# A nanobody against a CENP-V/GFA domain protein

The target was a CENP-V/GFA domain-containing protein from Gammaproteobacteria.

Target sequence: MNGKCLCGLTRFKLNIPRIRAYQCHCSLCRMQSGTASNLGTIVEAKDFEWQSGIHHIKSWVKDTGFTSDFCTNCGSPVPNKLRGMDFYWVPVGAMDASVQVEVVAHLCTNSKVNWVPIPLIATRYGDLPNVAEFIKKLNTF

Starting nanobody, numbered sequentially: EVQLVESGGGVVQPGGSLRLSCVASRIISNLDIMAWYRQTPGNQRDWLATIYSDGDAKYADSVKGRFTVSRDNAKNTVYLQMNSLRPEDTALYYCRDLLRGYWGQGTLVTVSS

Backbone model:
């Protein structure tokens, strides 16, 4: 599966059969994405490959460790390696539109805005789940 | 600081078996998501298997059905049972803690007649 920034200078590949994604409703994710929630996934580093444009990436890190990586040419969010971990965070909107995606959870629903509904049958976490258990949920097919 | 120690490597004939161990060498409260890799000279490390804290595992196609990863959480130990070994399985074998990014030092497996 291929992904890129808006201008196409930053390109990456995922080596997984499909995407299991989440939507995070916390205020940091809303401000970073400019939308009601940030739709992302987390993949093992073995399944992630930069193809080009790493030199166009700038990283912004909040004091708390919240990370926002983006293409310096177009401003698009791009994947970042989770600090100290063998995993990458991936903005799912950067993926080719033809990829298969399942949203498996909504996180931080206690911080959700009122103007966007969540599907009735969606799995919800009021805050953040245990990170290791959630990574397993995203990476088990 | 070294956190992981592999053991159990050695010389074995084709069709043979070995069991590798990966033990936390210092006090770590719990091992979590763990993986096994191998490396041949001049190549990148190849992923073999990942094991989650509850014992669920996934495998590379090249070893599926021959290798089994398991864990003993009480001993902070992960195992790799290697069966039906082939000469192409000759490599340096590493364990990795995926949440902390640690590598072990590696244990050599040689499969030769």

All structures and binding effects here were computed rather than measured, and may be mistaken.

## CDR3 and the neighboring loops

The first mutation, L98S, replaced a CDR3 leucine that lay against target Asp86 and Phe87 and shared a backbone hydrogen bond with Asp86. The short version: predicted binding was worse. Serine kept these contacts and added a hydrogen bond to Asp86, but binder Thr50 stopped packing against target Glu44. A small polar group probably could not replace leucine's nonpolar bulk.

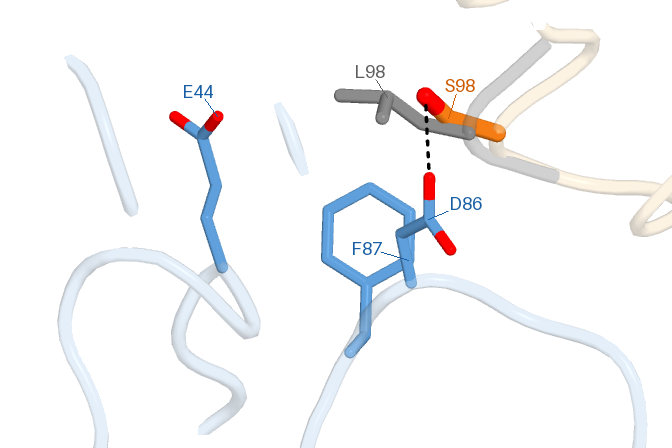
L98S beside target Glu44, Asp86 and Phe87, with the old side chain gray, the new one orange and target residues blue. In every panel, a dashed line is a polar contact in that particular model; the description keeps to bonds found in a majority of the models.

I33S/D54E/R100K changed Ile33, which touched target Phe87, Ala132 and Ile135; Asp54, salt-bridged to target Lys136; and Arg100, which grazed target Gly84. Once these mutations were made, the modelled interaction was undermined. The nanobody docked differently, with Ser33 and Glu54 hydrogen-bonded to the target backbone at Arg124 and Gly126. Losing the hydrophobic isoleucine may have loosened the original pose, though its effect was not isolated.

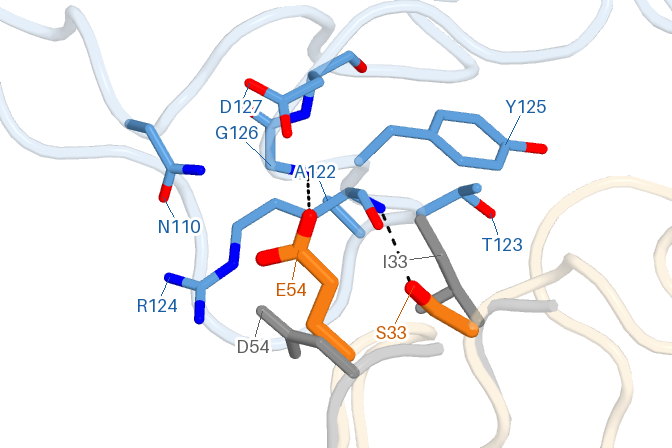
I33S and D54E near target Thr123, Arg124 and Gly126, with the old binder overlaid on the new pose.

In D32E/S53V/R100K, Asp32 had only brushed target Ala132, Ser53 had no stable partner, and Arg100 had skimmed target Gly84. This variant was expected to bind more strongly and became the current lead. Glu32 and Val53 settled against target Ala132 and Glu133 respectively, binder Tyr52 reached target Asn139 and Thr140, and Lys100 stayed peripheral. Broader coverage of the target's helix plausibly helped, but no single mutation could be credited.

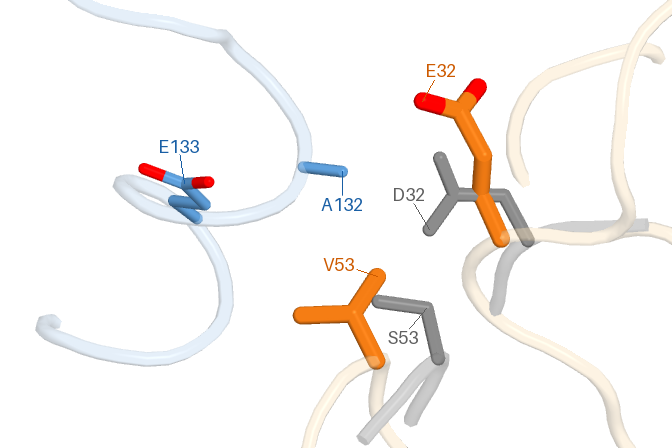
D32E and S53V beside target Ala132 and Glu133.

L99Y altered the CDR3 leucine resting on target Phe87 and Ala132. In short, predicted binding was far worse. Tyrosine left Phe87 and lay on target Met85, Val131 and Ala132, while binder Thr50, Tyr52 and Lys58 each lost a contact. The ring apparently fitted leucine's site poorly and disturbed CDR2 as well.

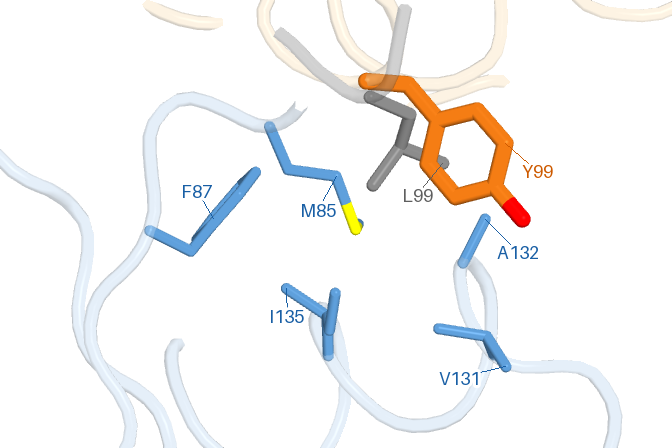
L99Y among target Met85, Phe87, Val131 and Ala132.

R96L/L98P/L99A changed Arg96, salt-bridged to target Asp86, and both leucines on target Phe87. With these mutations, the modelled interaction was severely weakened, and no reliable pose emerged. The charge pair and much nonpolar surface were removed together, and proline has no backbone NH to donate, so several causes were plausible.

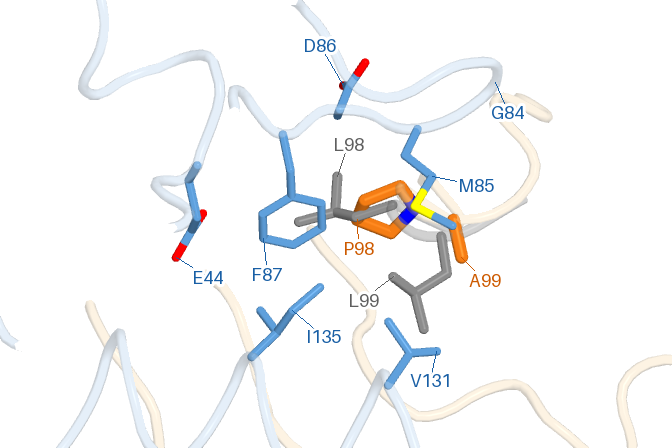
L98P and L99A overlaid on the lead's pose near target Asp86 and Phe87.

## Positions 52 and 98, across from Glu44 and Phe87

Y52K replaced the CDR2 tyrosine that hydrogen-bonded to target Glu44 and lay along Lys136, Asn139 and Thr140. This variant was expected to bind far more weakly than the current lead, and could not be placed with confidence. Lysine might have paired with Glu44, but it lacked the broad ring and probably brought positive charge close to Lys136.

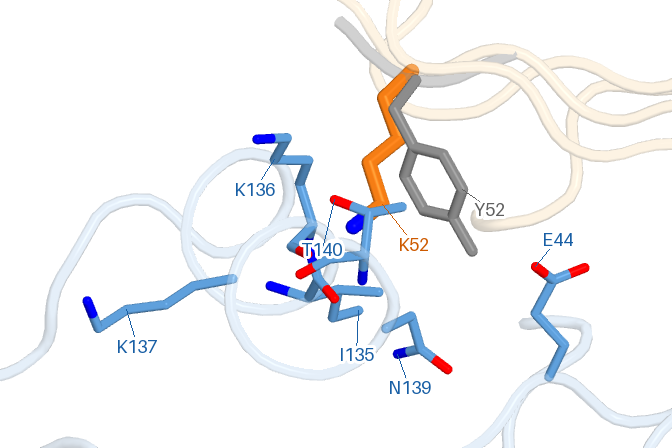
Y52K overlaid on the lead's pose near target Glu44, Lys136, Asn139 and Thr140.

L98I substituted an isomer for the leucine on target Asp86 and Phe87. The prediction, in brief, was much worse binding, with no dependable pose. Isoleucine branches next to the backbone, which may have hindered the main-chain hydrogen bond to Asp86. Together with the serine result, this suggested that shape mattered alongside hydrophobicity.

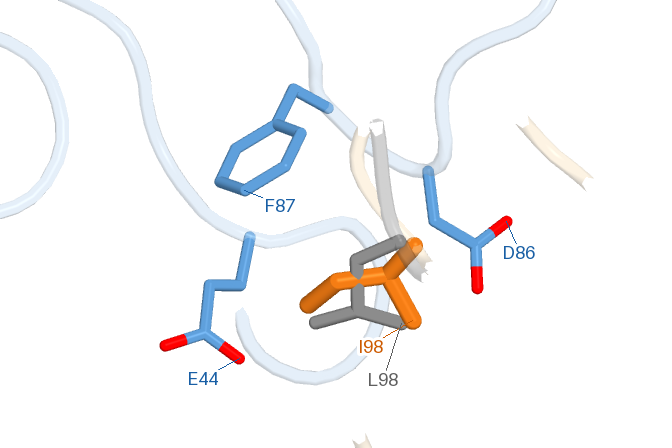
L98I beside target Glu44, Asp86 and Phe87.

Y52L/R96K/L98A changed the tyrosine bonded to target Glu44, the arginine paired with Asp86 and the leucine on Phe87. Once they were replaced, the computed interaction was badly undermined and the docking became uncertain. Lysine preserved the charge, but the lost hydroxyl and smaller side chains could each have contributed.

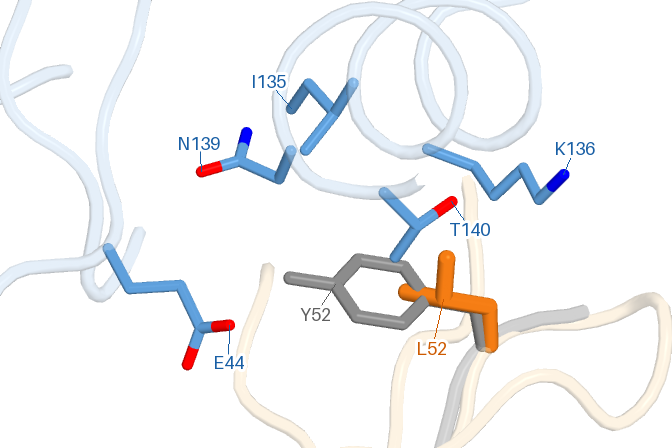
Y52L overlaid on the lead's pose near target Glu44, Ile135 and Lys136.

## The loops facing the C-terminal helix and Asp86

D56P removed a CDR2 aspartate that leaned on target Lys136 and formed a salt bridge with it. The variant was predicted to bind more strongly and became the current lead, retaining D32E/S53V/R100K. Proline packed against target Lys136 and Thr140, and binder Val53 gained packing and a backbone hydrogen bond with Lys136. Binder Asp54 moved off that lysine and near the like-charged target Glu133. Exposed salt bridges often contribute little, and proline may have held the loop in a better-fitting shape.

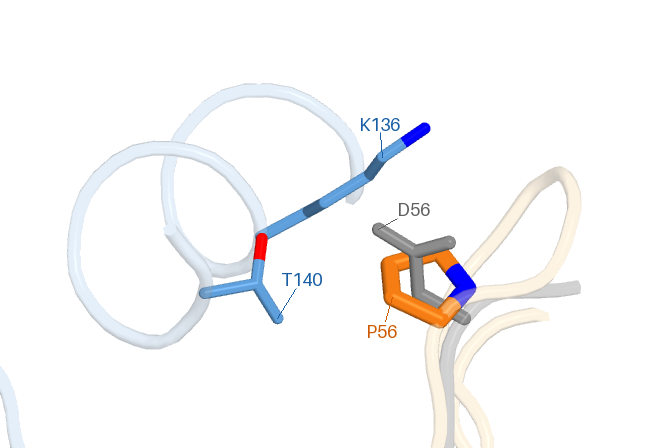
D56P beside target Lys136 and Thr140.

L98W/L99Y/G101N changed Leu98, now touching target Glu44 as well as Asp86 and Phe87; Leu99, on Phe87 and Ala132; and Gly101, at the edge of Gly84. The short version: far poorer predicted binding. No credible pose was found. L99Y had already fared badly alone, and a second large ring probably added crowding.

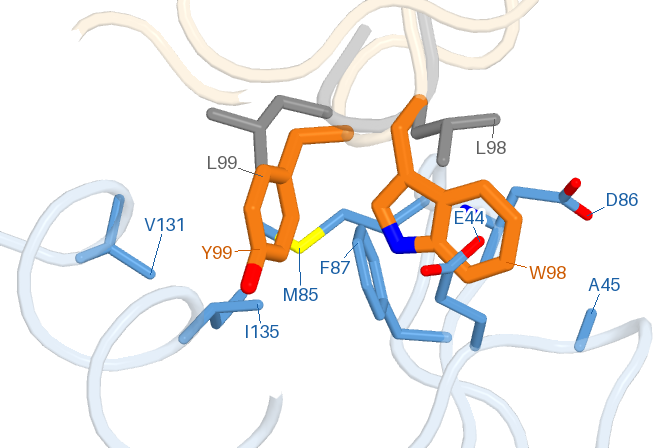
L98W and L99Y overlaid on the lead's pose near target Met85, Asp86 and Phe87.

I28D/V53T/G101A involved Ile28, which had no lasting contact; Val53, against target Ala132, Glu133 and Lys136; and Gly101, near target Gly84. With these in place, the modelled interaction was greatly weakened. Asp28 found no partner, Ala101 grazed Gly84 and Asp86, and Thr53 kept only a faint contact with Ala132. Binder Glu32 also left Ala132, and Leu98 left target Glu44. Trading a valine methyl for a hydroxyl was the likeliest cause, though it was not tested alone.

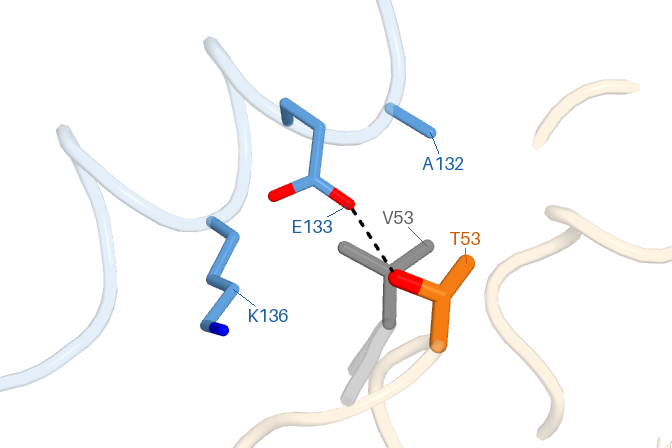
V53T beside target Ala132, Glu133 and Lys136.

## Charged contacts and the rim

K58Q/R96S/K100R changed Lys58, which paired with target Glu44 and hydrogen-bonded to the Asn139 backbone; Arg96, paired with target Asp86; and the peripheral Lys100. Expected binding was far weaker than for the current lead, and no pose was convincing. Position 100 merely reverted, so losing the partners of both acidic residues was the more probable explanation.

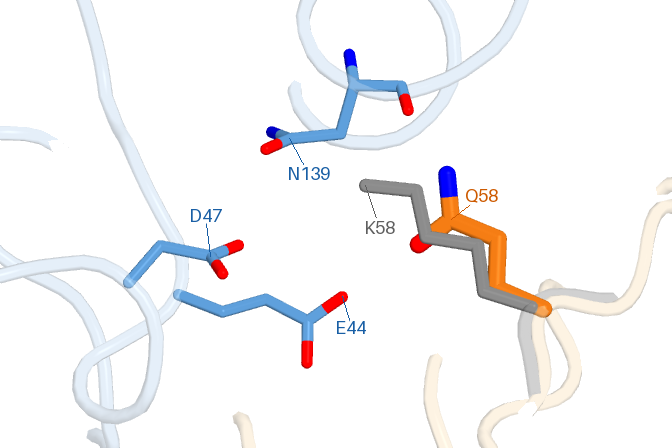
K58Q overlaid on the lead's pose near target Glu44, Asp47 and Asn139.

I28D/S29Y/G101A altered two CDR1 residues without steady contacts and the glycine bordering target Gly84. In short, predicted binding was about unchanged, and the current lead was kept. Asp28 and Tyr29 remained unengaged, while Ala101 rested on target Met85. Since I28D and G101A were tolerated here, V53T became a stronger suspect for the earlier loss.

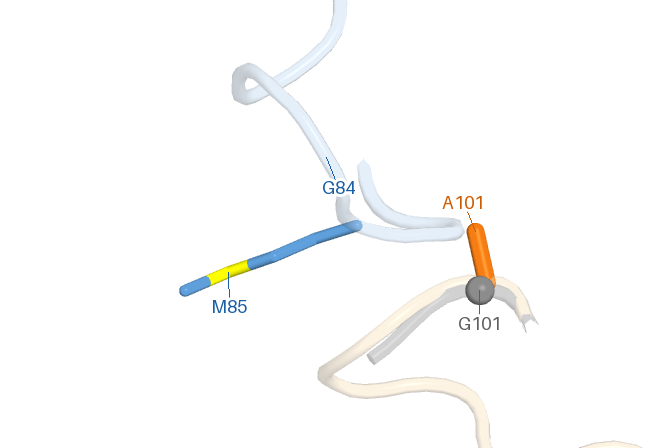
G101A beside target Gly84 and Met85.

## Around Phe87 and Glu44

I33L/Y52T/L99F changed Ile33 and Leu99, both on target Phe87 and Ala132, and Tyr52, which spanned target Glu44 and the helix. Once these mutations were made, the computed interaction deteriorated sharply, leaving no trustworthy pose. Threonine probably could not match tyrosine's reach, and phenylalanine may have fitted position 99 as poorly as tyrosine had.

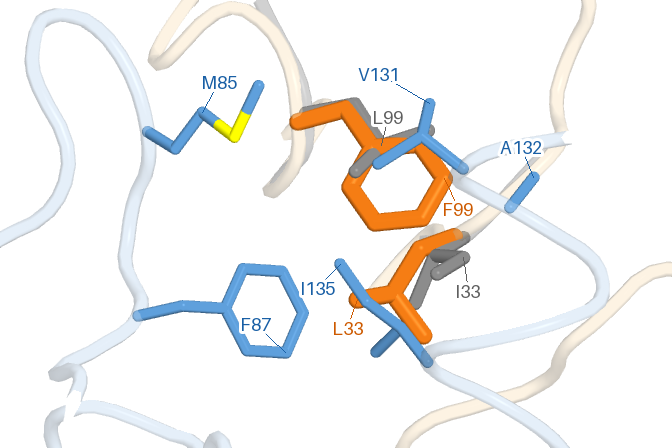
I33L and L99F overlaid on the lead's pose near target Phe87, Ala132 and Ile135.

V53A/K58E/G101Y replaced the valine on the target helix, the lysine paired with target Glu44 and the glycine by target Gly84. The variant was expected to bind much more weakly, and its placement was unresolved. Glu58 would presumably have repelled Glu44, although reduced packing at 53 or added bulk at 101 could also have mattered.

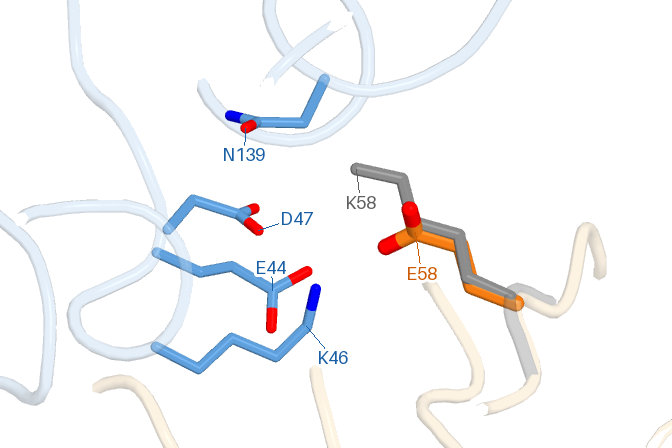
K58E overlaid on the lead's pose near target Glu44, Lys46 and Asp47.

L99I exchanged the leucine on target Phe87 and Ala132 for its isomer. Put briefly, predicted binding was worse. Isoleucine kept both contacts and binder Tyr37 gained a hydrogen bond to target Asp86, but Leu98 lost touch with target Glu44. The altered branching may have shifted CDR3, though the contacts did not fully explain the decline.

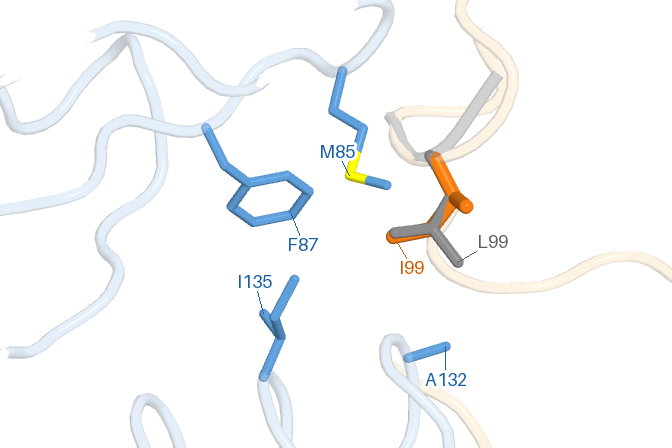
L99I beside target Phe87, Ala132 and Ile135.

T50Q/R96H/L99P changed Thr50, hydrogen-bonded to target Glu44; Arg96, paired with target Asp86; and Leu99, on target Phe87. With these mutations, the modelled interaction was heavily undermined, and no pose could be assigned reliably. Histidine is shorter than arginine and mostly neutral, and proline may have distorted CDR3, but their effects could not be separated.

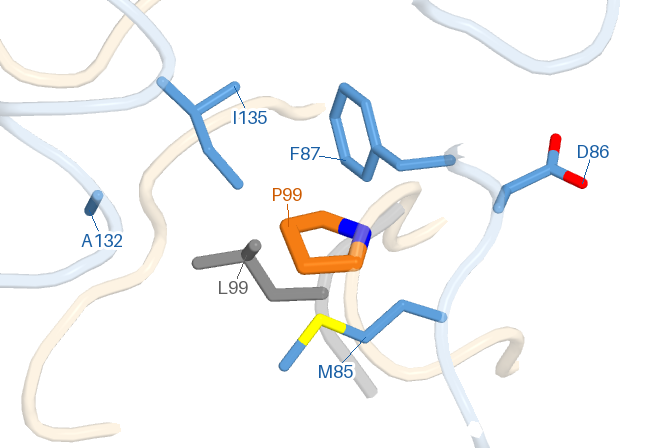
L99P overlaid on the lead's pose near target Asp86, Phe87 and Ala132.

## The interface as a whole

The best design carried D32E/S53V/D56P/R100K. It was predicted to bind far better than the starting nanobody, with moderate confidence in its interface.

Final sequence: EVQLVESGGGVVQPGGSLRLSCVASRIISNLEIMAWYRQTPGNQRDWLATIYVDGPAKYADSVKGRFTVSRDNAKNTVYLQMNSLRPEDTALYYCRDLLKGYWGQGTLVTVSS

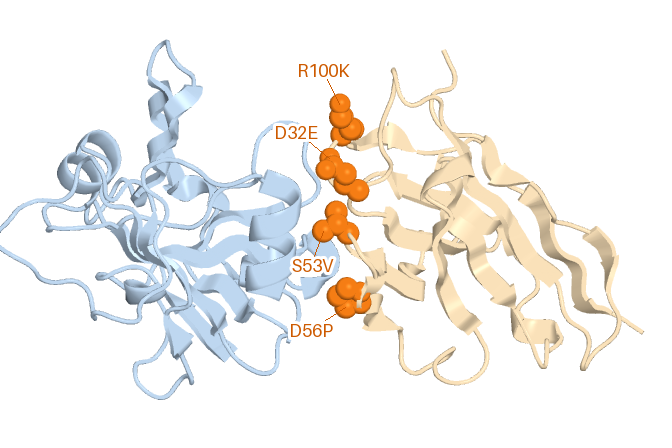
The final complex, with the target pale blue, the binder pale orange and side chains differing from the start as orange spheres.

The predictions favored aliphatic side chains over target Phe87, Ala132 and Ile135: binder Ile33 and, with firmer evidence, Leu98 and Leu99. They also favored Tyr52, whose hydroxyl reached target Glu44 while its ring covered the helix. Along that helix, nonpolar packing by Val53 and Pro56 appeared useful, with proline preferred to a salt-bridging aspartate. The leads kept Thr50 and Lys58 against target Glu44 and Arg96 against target Asp86, although these were only ever mutated in combinations.

Binder positions 28 and 29 seemed permissive, and 101 appeared to accept alanine. The predictions argued against replacing Tyr52, removing or reversing the positive charges facing the two acids, and putting smaller, aromatic or even isomeric residues in place of the two CDR3 leucines.